# Fitting a minibinder to a Microbulbifer methyltransferase

How does a small protein hold on to a surface made largely of charged and polar side chains? Water already suits such groups, so a binder has to offer them something better. That is the problem at this site on methylated-DNA--[protein]-cysteine S-methyltransferase from Microbulbifer.

Target sequence: MLFYQEFDTPVGQVIVAADQSSLAALCFASAIDQNRIEPSWQQHGTPLLLRCHEQLQQYFRRERREIDLPCRHVGTEFQKMVWRKLRDIPFGQTWTYGQLAHSLGRPESVRAVGQAIRANPLPIILPCHRVIGSDNSIKGHPGGAAVKESLLNFEAFGFG

Starting binder, 93 residues: MIEKLKEESREAIEDFFDENTDGLSLDEVFDRIQRLLWRVVDEIAEEYGEEVDMFLKLEEEEEYLVFKIFYFNEDDEVIGSFVVRIPKSKWRR

Here is the predicted structure of the unmutated complex.
């Protein structure tokens, strides 16, 4: 059973879902292909979801640089490898898809890295927005290019 | 181009499961399907002189493997999507 809540953030409204022990999904309301709340999800403010909301607020106020809450990852072993490595990219910094592939010992797997980035179930929390093209292109984010650009600008320059 | 992308991608997925896949894990199935789809996309995008990106999502239902495919233009806009449902009996007998 997953519970969910909607939160307002400076990059738009997000929907966060969790079971009793771990965060499962973060979706951007602005992303048409990602806006689906499953019929089995129940809207309910669990303690974990309330803590997630608090940490997201702290993140956007620059009071924390990472969300430190338990997450569950459903995906292939390669996808999980990519998602775990995302946490190594510091706040305000970026890696290229090639740099990430190289860091995993898989320099030939740039396309597969990009696929894993799009499949990230917990953007912001797993900071896939910090991975960009070697030409500085801003594509392949679960929330779309506009959300990704907003997150990058926020981390680099800060907004109020 | 989008209809051809969908038709050939569906055919590639269906043809993959016409062969013996009993020994493949779900991760291996995902990886091989993704590679097949990239070959389809690369060939057709070149034929039309376009740039096309692709995203494959695999979901497991009780009786089916569900492949969701999205195609993107160079501006990262979705230009097409479709679903292929494969009975699990075709994956493992």
């Amino acid at each position: 059973m997953l519970f969910y809540q909607e939160f307002d953030t400076p990059v738009g409204q997000v929907i966060v879902a969790a079971d009793q022990s771990s965060l499962a999904a973060l979706c951007f309301a602005s992303a048409i292909d990602q806006n689906r709340i499953e019929p089995s999800w129940q809207q309910h403010g669990t303690p974990l979801l309330l803590r997630c909301h608090e940490q997201l607020q702290q993140y956007f106020r620059r009071e924390r640089r990472e969300i430190d809450l338990p997450c569950r990852h459903v995906g292939t072993e390669f996808q999980k490898m990519v998602w775990r490595k995302l946490r190594d990219i510091p706040f305000g910094q970026t890696w290229t898809y090639g740099q990430l592939a190289h860091s995993l010992g898989r320099p030939e797997s740039v396309r597969a890295v990009g696929q894993a980035i799009r499949a990230n179930p917990l953007p912001i929390i797993l900071p896939c927005h910090r991975v960009i093209g070697s030409d500085n292109s801003i594509k392949g984010h679960p929330g779309g290019a506009a959300v990704k650009e907003s997150l990058l600008n926020f981390e680099a320059f800060g907004f109020g | 181009m989008i209809e051809k992308l969908k038709e050939e991608s569906r055919e590639a997925i269906e043809d993959f499961f016409d062969e013996n896949t009993d020994g493949l894990s779900l991760d291996e199935v995902f990886d091989r399907i993704q590679r097949l789809l990239w070959r389809v996309v690369d060939e057709i995008a070149e034929e039309y002189g376009e740039e096309v990106d692709m995203f494959l999502k695999l979901e497991e239902e009780e009786e089916y493997l569900v492949f969701k495919i999205f195609y993107f233009n160079e501006d990262d806009e979705v230009i097409g999507s479709f679903v292929v449902r494969i009975p699990k009996s075709k994956w493992r007998r």

All structures and outcomes here come from computation, not experiment. Each step makes swaps in the binder and is compared with the best design so far, and only improvements carry forward.

## Helix 2 and the neighbouring strands

Problem: In the binder, Gln34 rests on the target's Gln115, while Asp31 and Ile44 have no steady contact. Do D31E, Q34E and I44V strengthen binding?

Solution: Yes, predicted binding strengthens, and all three swaps carry forward. Glu34 still rests on Gln115, Glu31 grazes the target's Phe78, and Val44 stays clear. An extra acid may suit the arginines of this site, but no single swap can be credited.

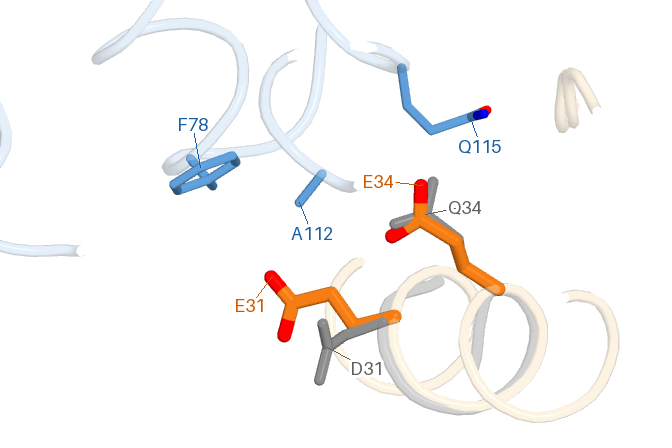
Q34E and D31E beside the target's Phe78, Ala112 and Gln115, with old side chains gray, new ones orange and target residues blue. Here and below, any dashes link polar atoms that lie close in one sampled model; a bond that most other predictions lack is treated as absent in the text.

Problem: Trp38 lies against the target's Arg111, Phe70 brushes its Asp33, and Glu74 has a backbone hydrogen bond to its Lys139. How would W38G, F70R and E74N change the interaction?

Solution: They are predicted to weaken it greatly. Gly38 hardly reaches Arg111, and the binder's Leu56 loses its backbone bond to the target's Gln115. Arg70 meets the target's Gln34, Asn74 bonds to Lys139, and the binder's Asp53 gains a salt bridge to Arg111. These gains probably cannot replace the lost aromatic surface.

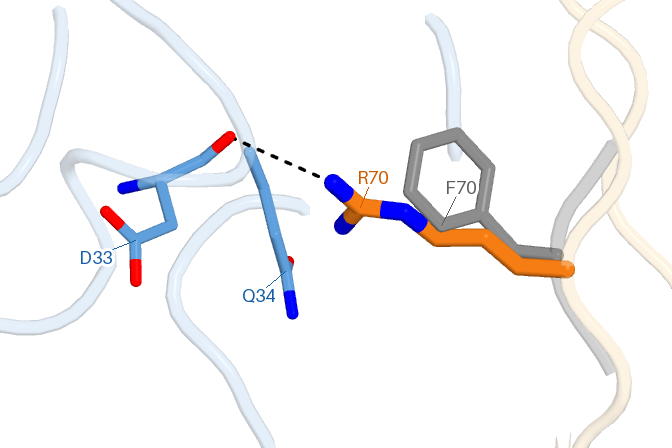
F70R beside the target's Asp33 and Gln34.

Problem: Glu34 rests on the target's Gln115, and Phe72 on its Gln34 and Arg118. Asp76 pairs with Arg118 and touches the target's Lys139 and Gly140. Do E34Q, F72I and D76N damage binding?

Solution: They do; predicted binding suffers. Gln34 of the binder makes only faint contact, Ile72 keeps just Arg118, and Asn76 bonds to the backbone of Lys139 and Gly140. Arg118 loses its salt bridges to binder positions 53 and 76, and Leu56 again lets go of Gln115. The lost charge pairing is a likely cause.

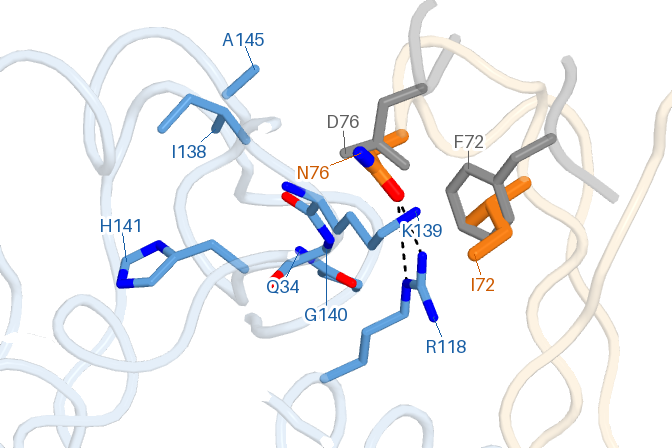
D76N and F72I near the target's Gln34, Arg118, Lys139 and Gly140.

Problem: Neither Ile2 in helix 1 nor Glu59 in strand 1 steadily touches the target. Do I2V and E59V strengthen binding?

Solution: No, predicted binding stays about the same, and the swaps are dropped. Neither valine makes a steady contact, which probably explains the indifference.

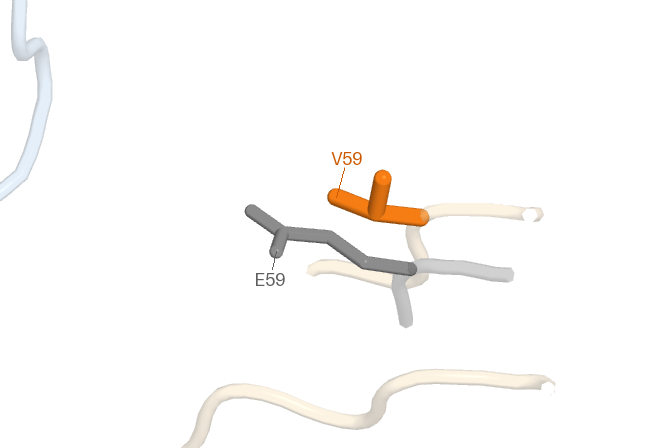
E59V, with no target residue close enough to draw.

## Around the target's Arg118 and along helix 2

Problem: Asp53 in strand 1 forms a salt bridge with the target's Arg118, and Phe70 in strand 2 brushes its Asp33. How would D53W and F70M change the interaction?

Solution: They would weaken it sharply, by prediction. No reliable pose emerges, so the new contacts are unknown. Tryptophan is bulky and cannot balance the arginine's charge, though Met70 may share the blame.

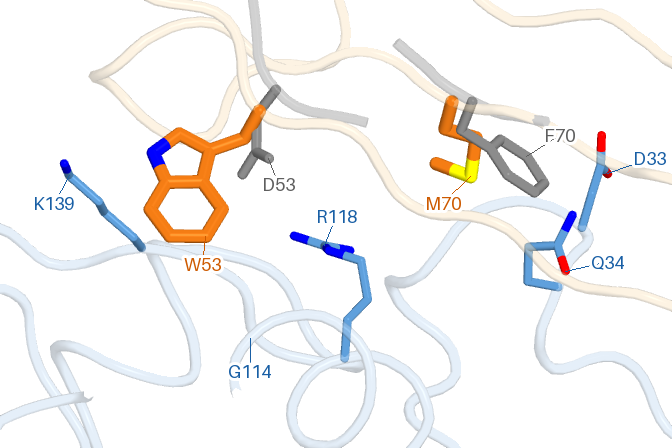
D53W and F70M near the target's Asp33, Gln34 and Arg118.

Problem: Glu31 grazes the target's Phe78, Phe55 covers its Arg118 and Ala119, and Phe72 meets its Gln34 and Arg118. Do E31S, F55E and F72Y damage binding?

Solution: They do; predicted binding suffers badly, and the binder's placement becomes uncertain. An acid near arginine sounds attractive, but position 55 may need a nonpolar face to cover Ala119 and the arginine's carbon chain.

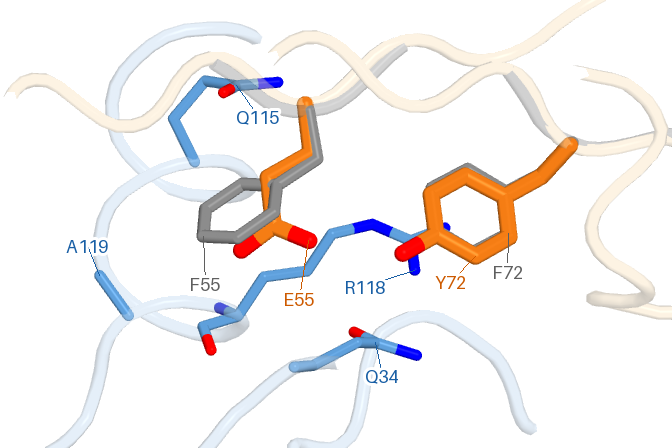
F55E and F72Y, laid onto the earlier pose, near the target's Gln34, Gln115, Arg118 and Ala119.

Problem: Asp27 touches the target's Thr76 and bonds to the backbone of its Glu77, despite their like charges. Asp42 pairs with the target's Arg111, and Phe55 covers its Arg118 and Ala119. Do D27E, D42A and F55H strengthen binding?

Solution: No, predicted binding gets much weaker, with no dependable pose. Alanine cannot form a salt bridge, histidine is more polar than phenylalanine, and glutamate may overshoot the backbone bond. Any of these could matter.

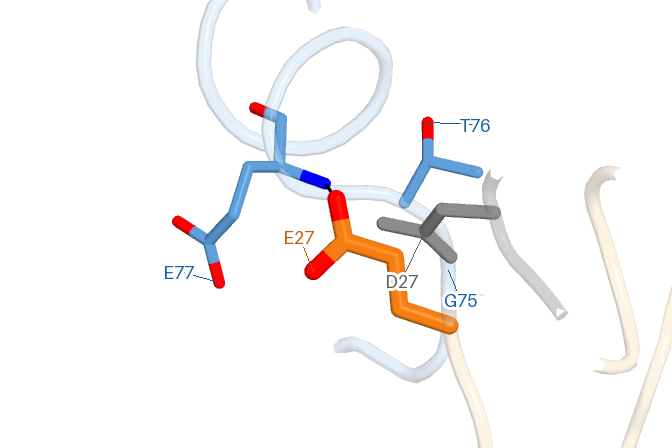
D27E beside the target's Gly75, Thr76 and Glu77.

Problem: Glu34 rests on the target's Gln115, Phe72 meets its Gln34 and Arg118, and Val78 just reaches its Gln34. How would E34R, F72I and V78L change the interaction?

Solution: They are expected to weaken it greatly, and the model cannot place the binder with confidence. Arg34 may be repelled by the target's Arg111, while Ile72 gives up a flat ring.

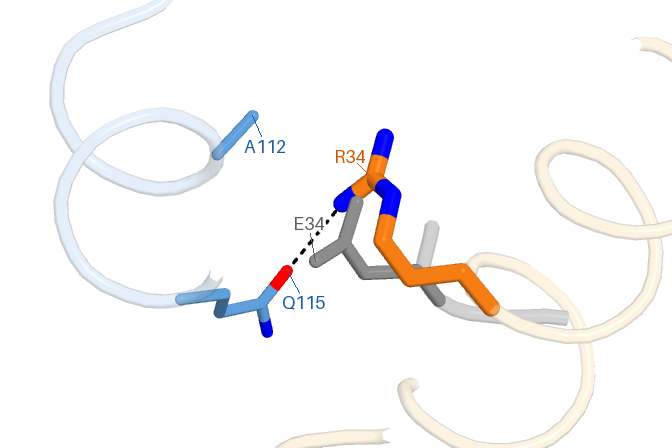
E34R beside the target's Ala112 and Gln115.

## Helix 2, strand 3 and the Asp76 loop

Problem: Glu28 and Arg39 in helix 2 and Val83 in strand 3 have no steady target contact. Do E28D, R39K and V83T damage binding?

Solution: They don't; predicted binding improves, and all three join the best design so far. The new residues make no steady contact either, so the contacts leave the gain unexplained.

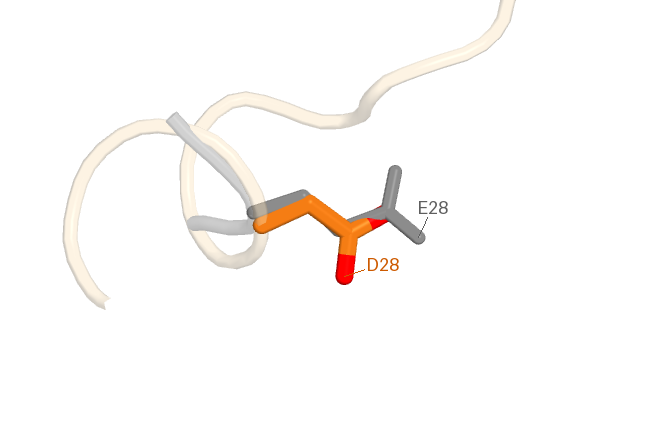
E28D, with no target residue near enough to show.

Problem: Glu34 rests on the target's Gln115, and Asp76 reaches its Arg118, Lys139 and Gly140. Do E34R and D76E strengthen binding?

Solution: No, predicted binding gets far weaker, and no trustworthy pose remains. Glu76 keeps the charge but may be too long for this niche. Arg34 was also in an earlier losing variant, so it could be responsible instead.

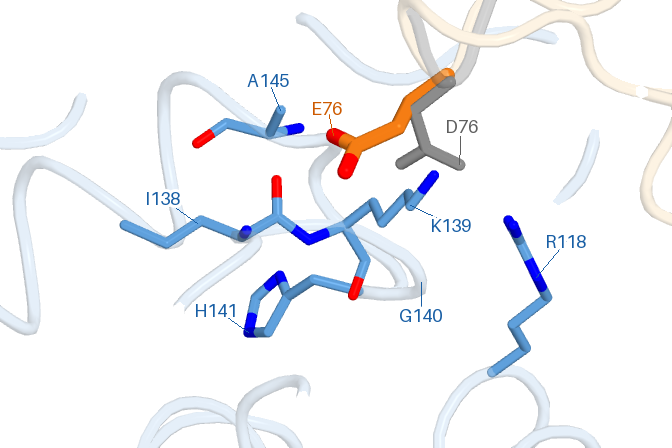
D76E, laid onto the earlier pose, near the target's Arg118, Lys139 and Gly140.

Problem: Asp27 holds the target's Thr76 and Glu77, Glu34 rests on its Gln115, and Val78 now grazes its Ile32. How would D27P, E34R and V78I change the interaction?

Solution: They would weaken it severely, by prediction, leaving the pose unresolved. Proline cannot make aspartate's side-chain hydrogen bond, and Arg34 again puts positive charge toward a basic patch.

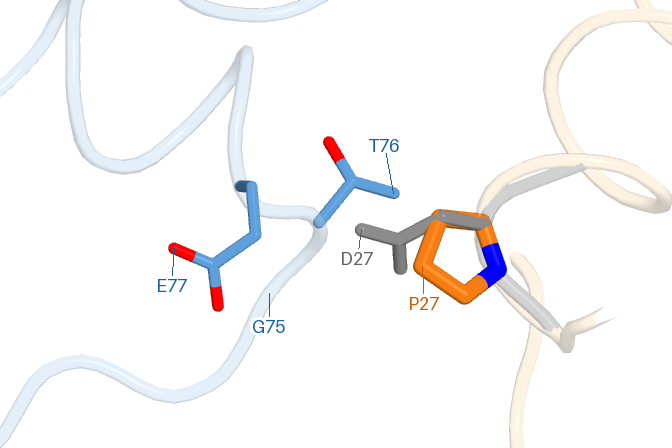
D27P, laid onto the earlier pose, beside the target's Gly75, Thr76 and Glu77.

Problem: Glu34 rests on the target's Gln115, Asp42 pairs with its Arg111, and Phe72 lies against its Arg118. Do E34D, D42K and F72E damage binding?

Solution: They do; predicted binding suffers heavily, and the binder shifts. Asp34 pairs with Arg111 and bonds to Gln115, but Lys42 finds no partner and Glu72 only skims the target. The binder's Asp27 trades its bond to the target's Glu77 for bonds to Thr76 and Phe78. The new contacts apparently cannot offset a reversed charge and a missing ring.

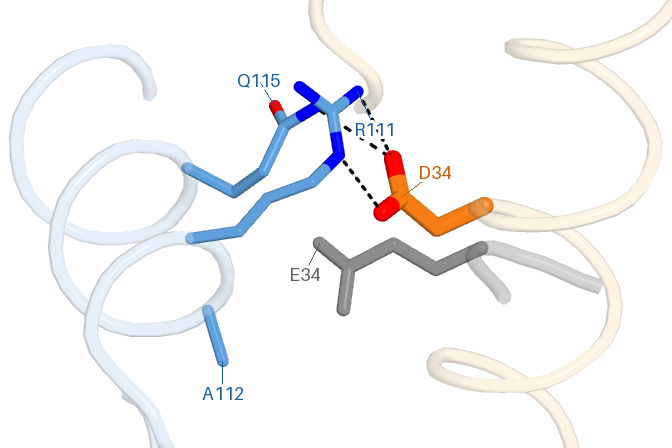
E34D beside the target's Arg111, Ala112 and Gln115.

Problem: Asp27 holds the target's Thr76 and Glu77, Glu31 grazes its Phe78, and Asp76 reaches its Arg118, Lys139 and Gly140. Do D27P, E31K and D76P strengthen binding?

Solution: No, predicted binding falls steeply, with no settled pose. The swaps strip acids from a binder facing a largely basic site, and the prolines may also distort its backbone.

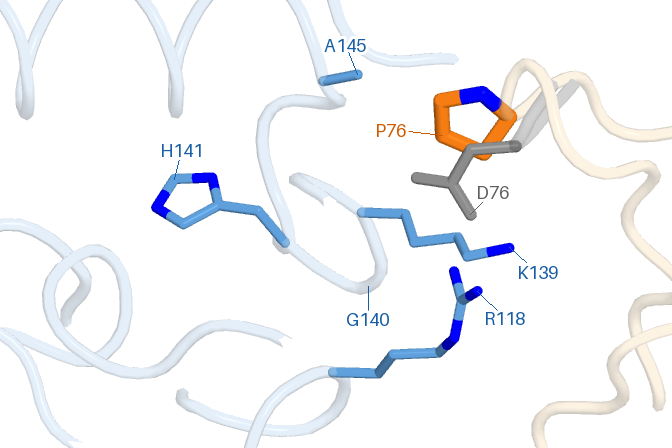
D76P, laid onto the earlier pose, near the target's Arg118, Lys139 and Gly140.

## Around the target's Arg111 and Gln115

Problem: Trp38 lies against the target's Arg111, and Glu59 has no steady contact. How would W38Y and E59V change the interaction?

Solution: They are predicted to weaken it. Tyr38 keeps Arg111 and adds a hydrogen bond to the target's Gln115. Val59 stays clear, and the binder's Lys57 loses its bond to the backbone of the target's Gln34. E59V was part of a neutral step earlier, so suspicion falls on the smaller ring at position 38.

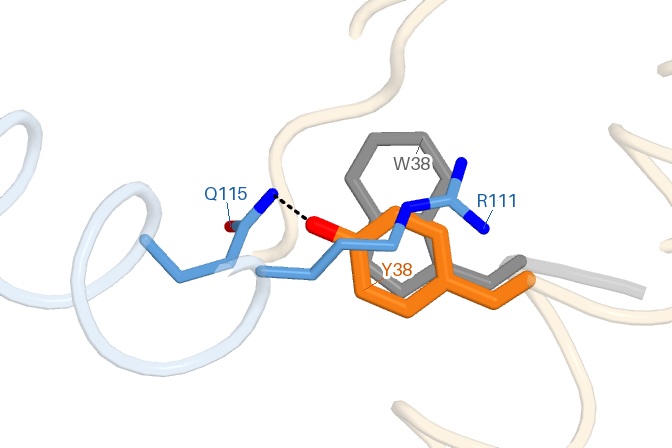
W38Y beside the target's Arg111 and Gln115.

Problem: Arg35 in helix 2 has no steady contact, and Leu56 in strand 1 bonds through its backbone to the target's Gln115. Do R35P and L56F damage binding?

Solution: They don't; predicted binding improves, and both swaps are kept. Phe56 retains the backbone bond and also presses against Gln115. The binder's Glu34, Phe70 and Phe72 gain contact with the target's Ala112, Asp33 and Gln34, respectively. Snugger packing is a plausible reason, although Pro35, which has no steady contact, may help by reshaping the helix.

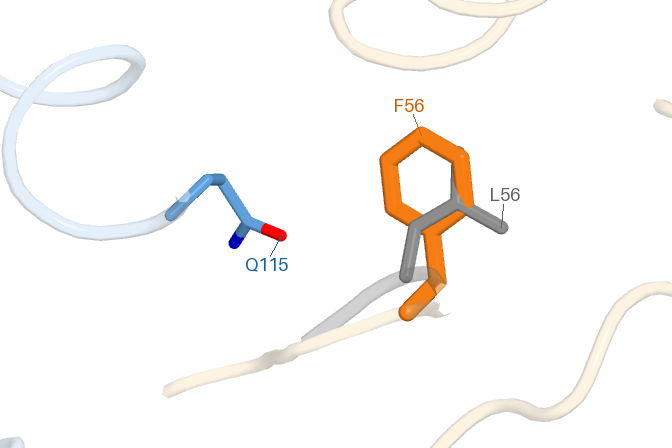
L56F beside the target's Gln115.

## The whole interface

The best design overall carries E28D, D31E, Q34E, R35P, R39K, I44V, L56F and V83T. Its predicted binding is far better than the starting binder's, and its interface is modelled with confidence.

Final sequence: MIEKLKEESREAIEDFFDENTDGLSLDDVFERIEPLLWKVVDEVAEEYGEEVDMFFKLEEEEEYLVFKIFYFNEDDEVIGSFTVRIPKSKWRR

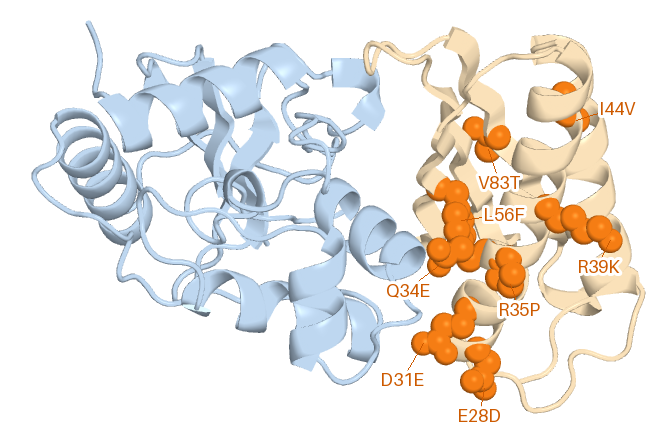
The final complex, with the target pale blue, the binder pale orange and side chains that differ from the start as orange spheres.

The predictions favor giving each of the target's key arginines both charge and cover. Arg111 takes the binder's Asp42 and the broad ring of Trp38. Arg118 takes the binder's Asp53 and Asp76 along with Phe55 and Phe72. Between them, the target's Gln115 bonds to the backbone of binder positions 54 and 56 and is flanked by Glu34 and Phe56. At the edges, the binder's Asp27 and Phe30 hold the target's Thr76, and its Phe70 covers the target's Asp33 and Gln34.

Because the swaps came in groups, single-position preferences remain inferences. Still, the predictions favor keeping aspartate at 27, 42, 53 and 76, avoiding positive charge at 34 and 42, and not trading the rings at 38, 55, 70 and 72 for smaller or more polar side chains, even ones that offer a new hydrogen bond.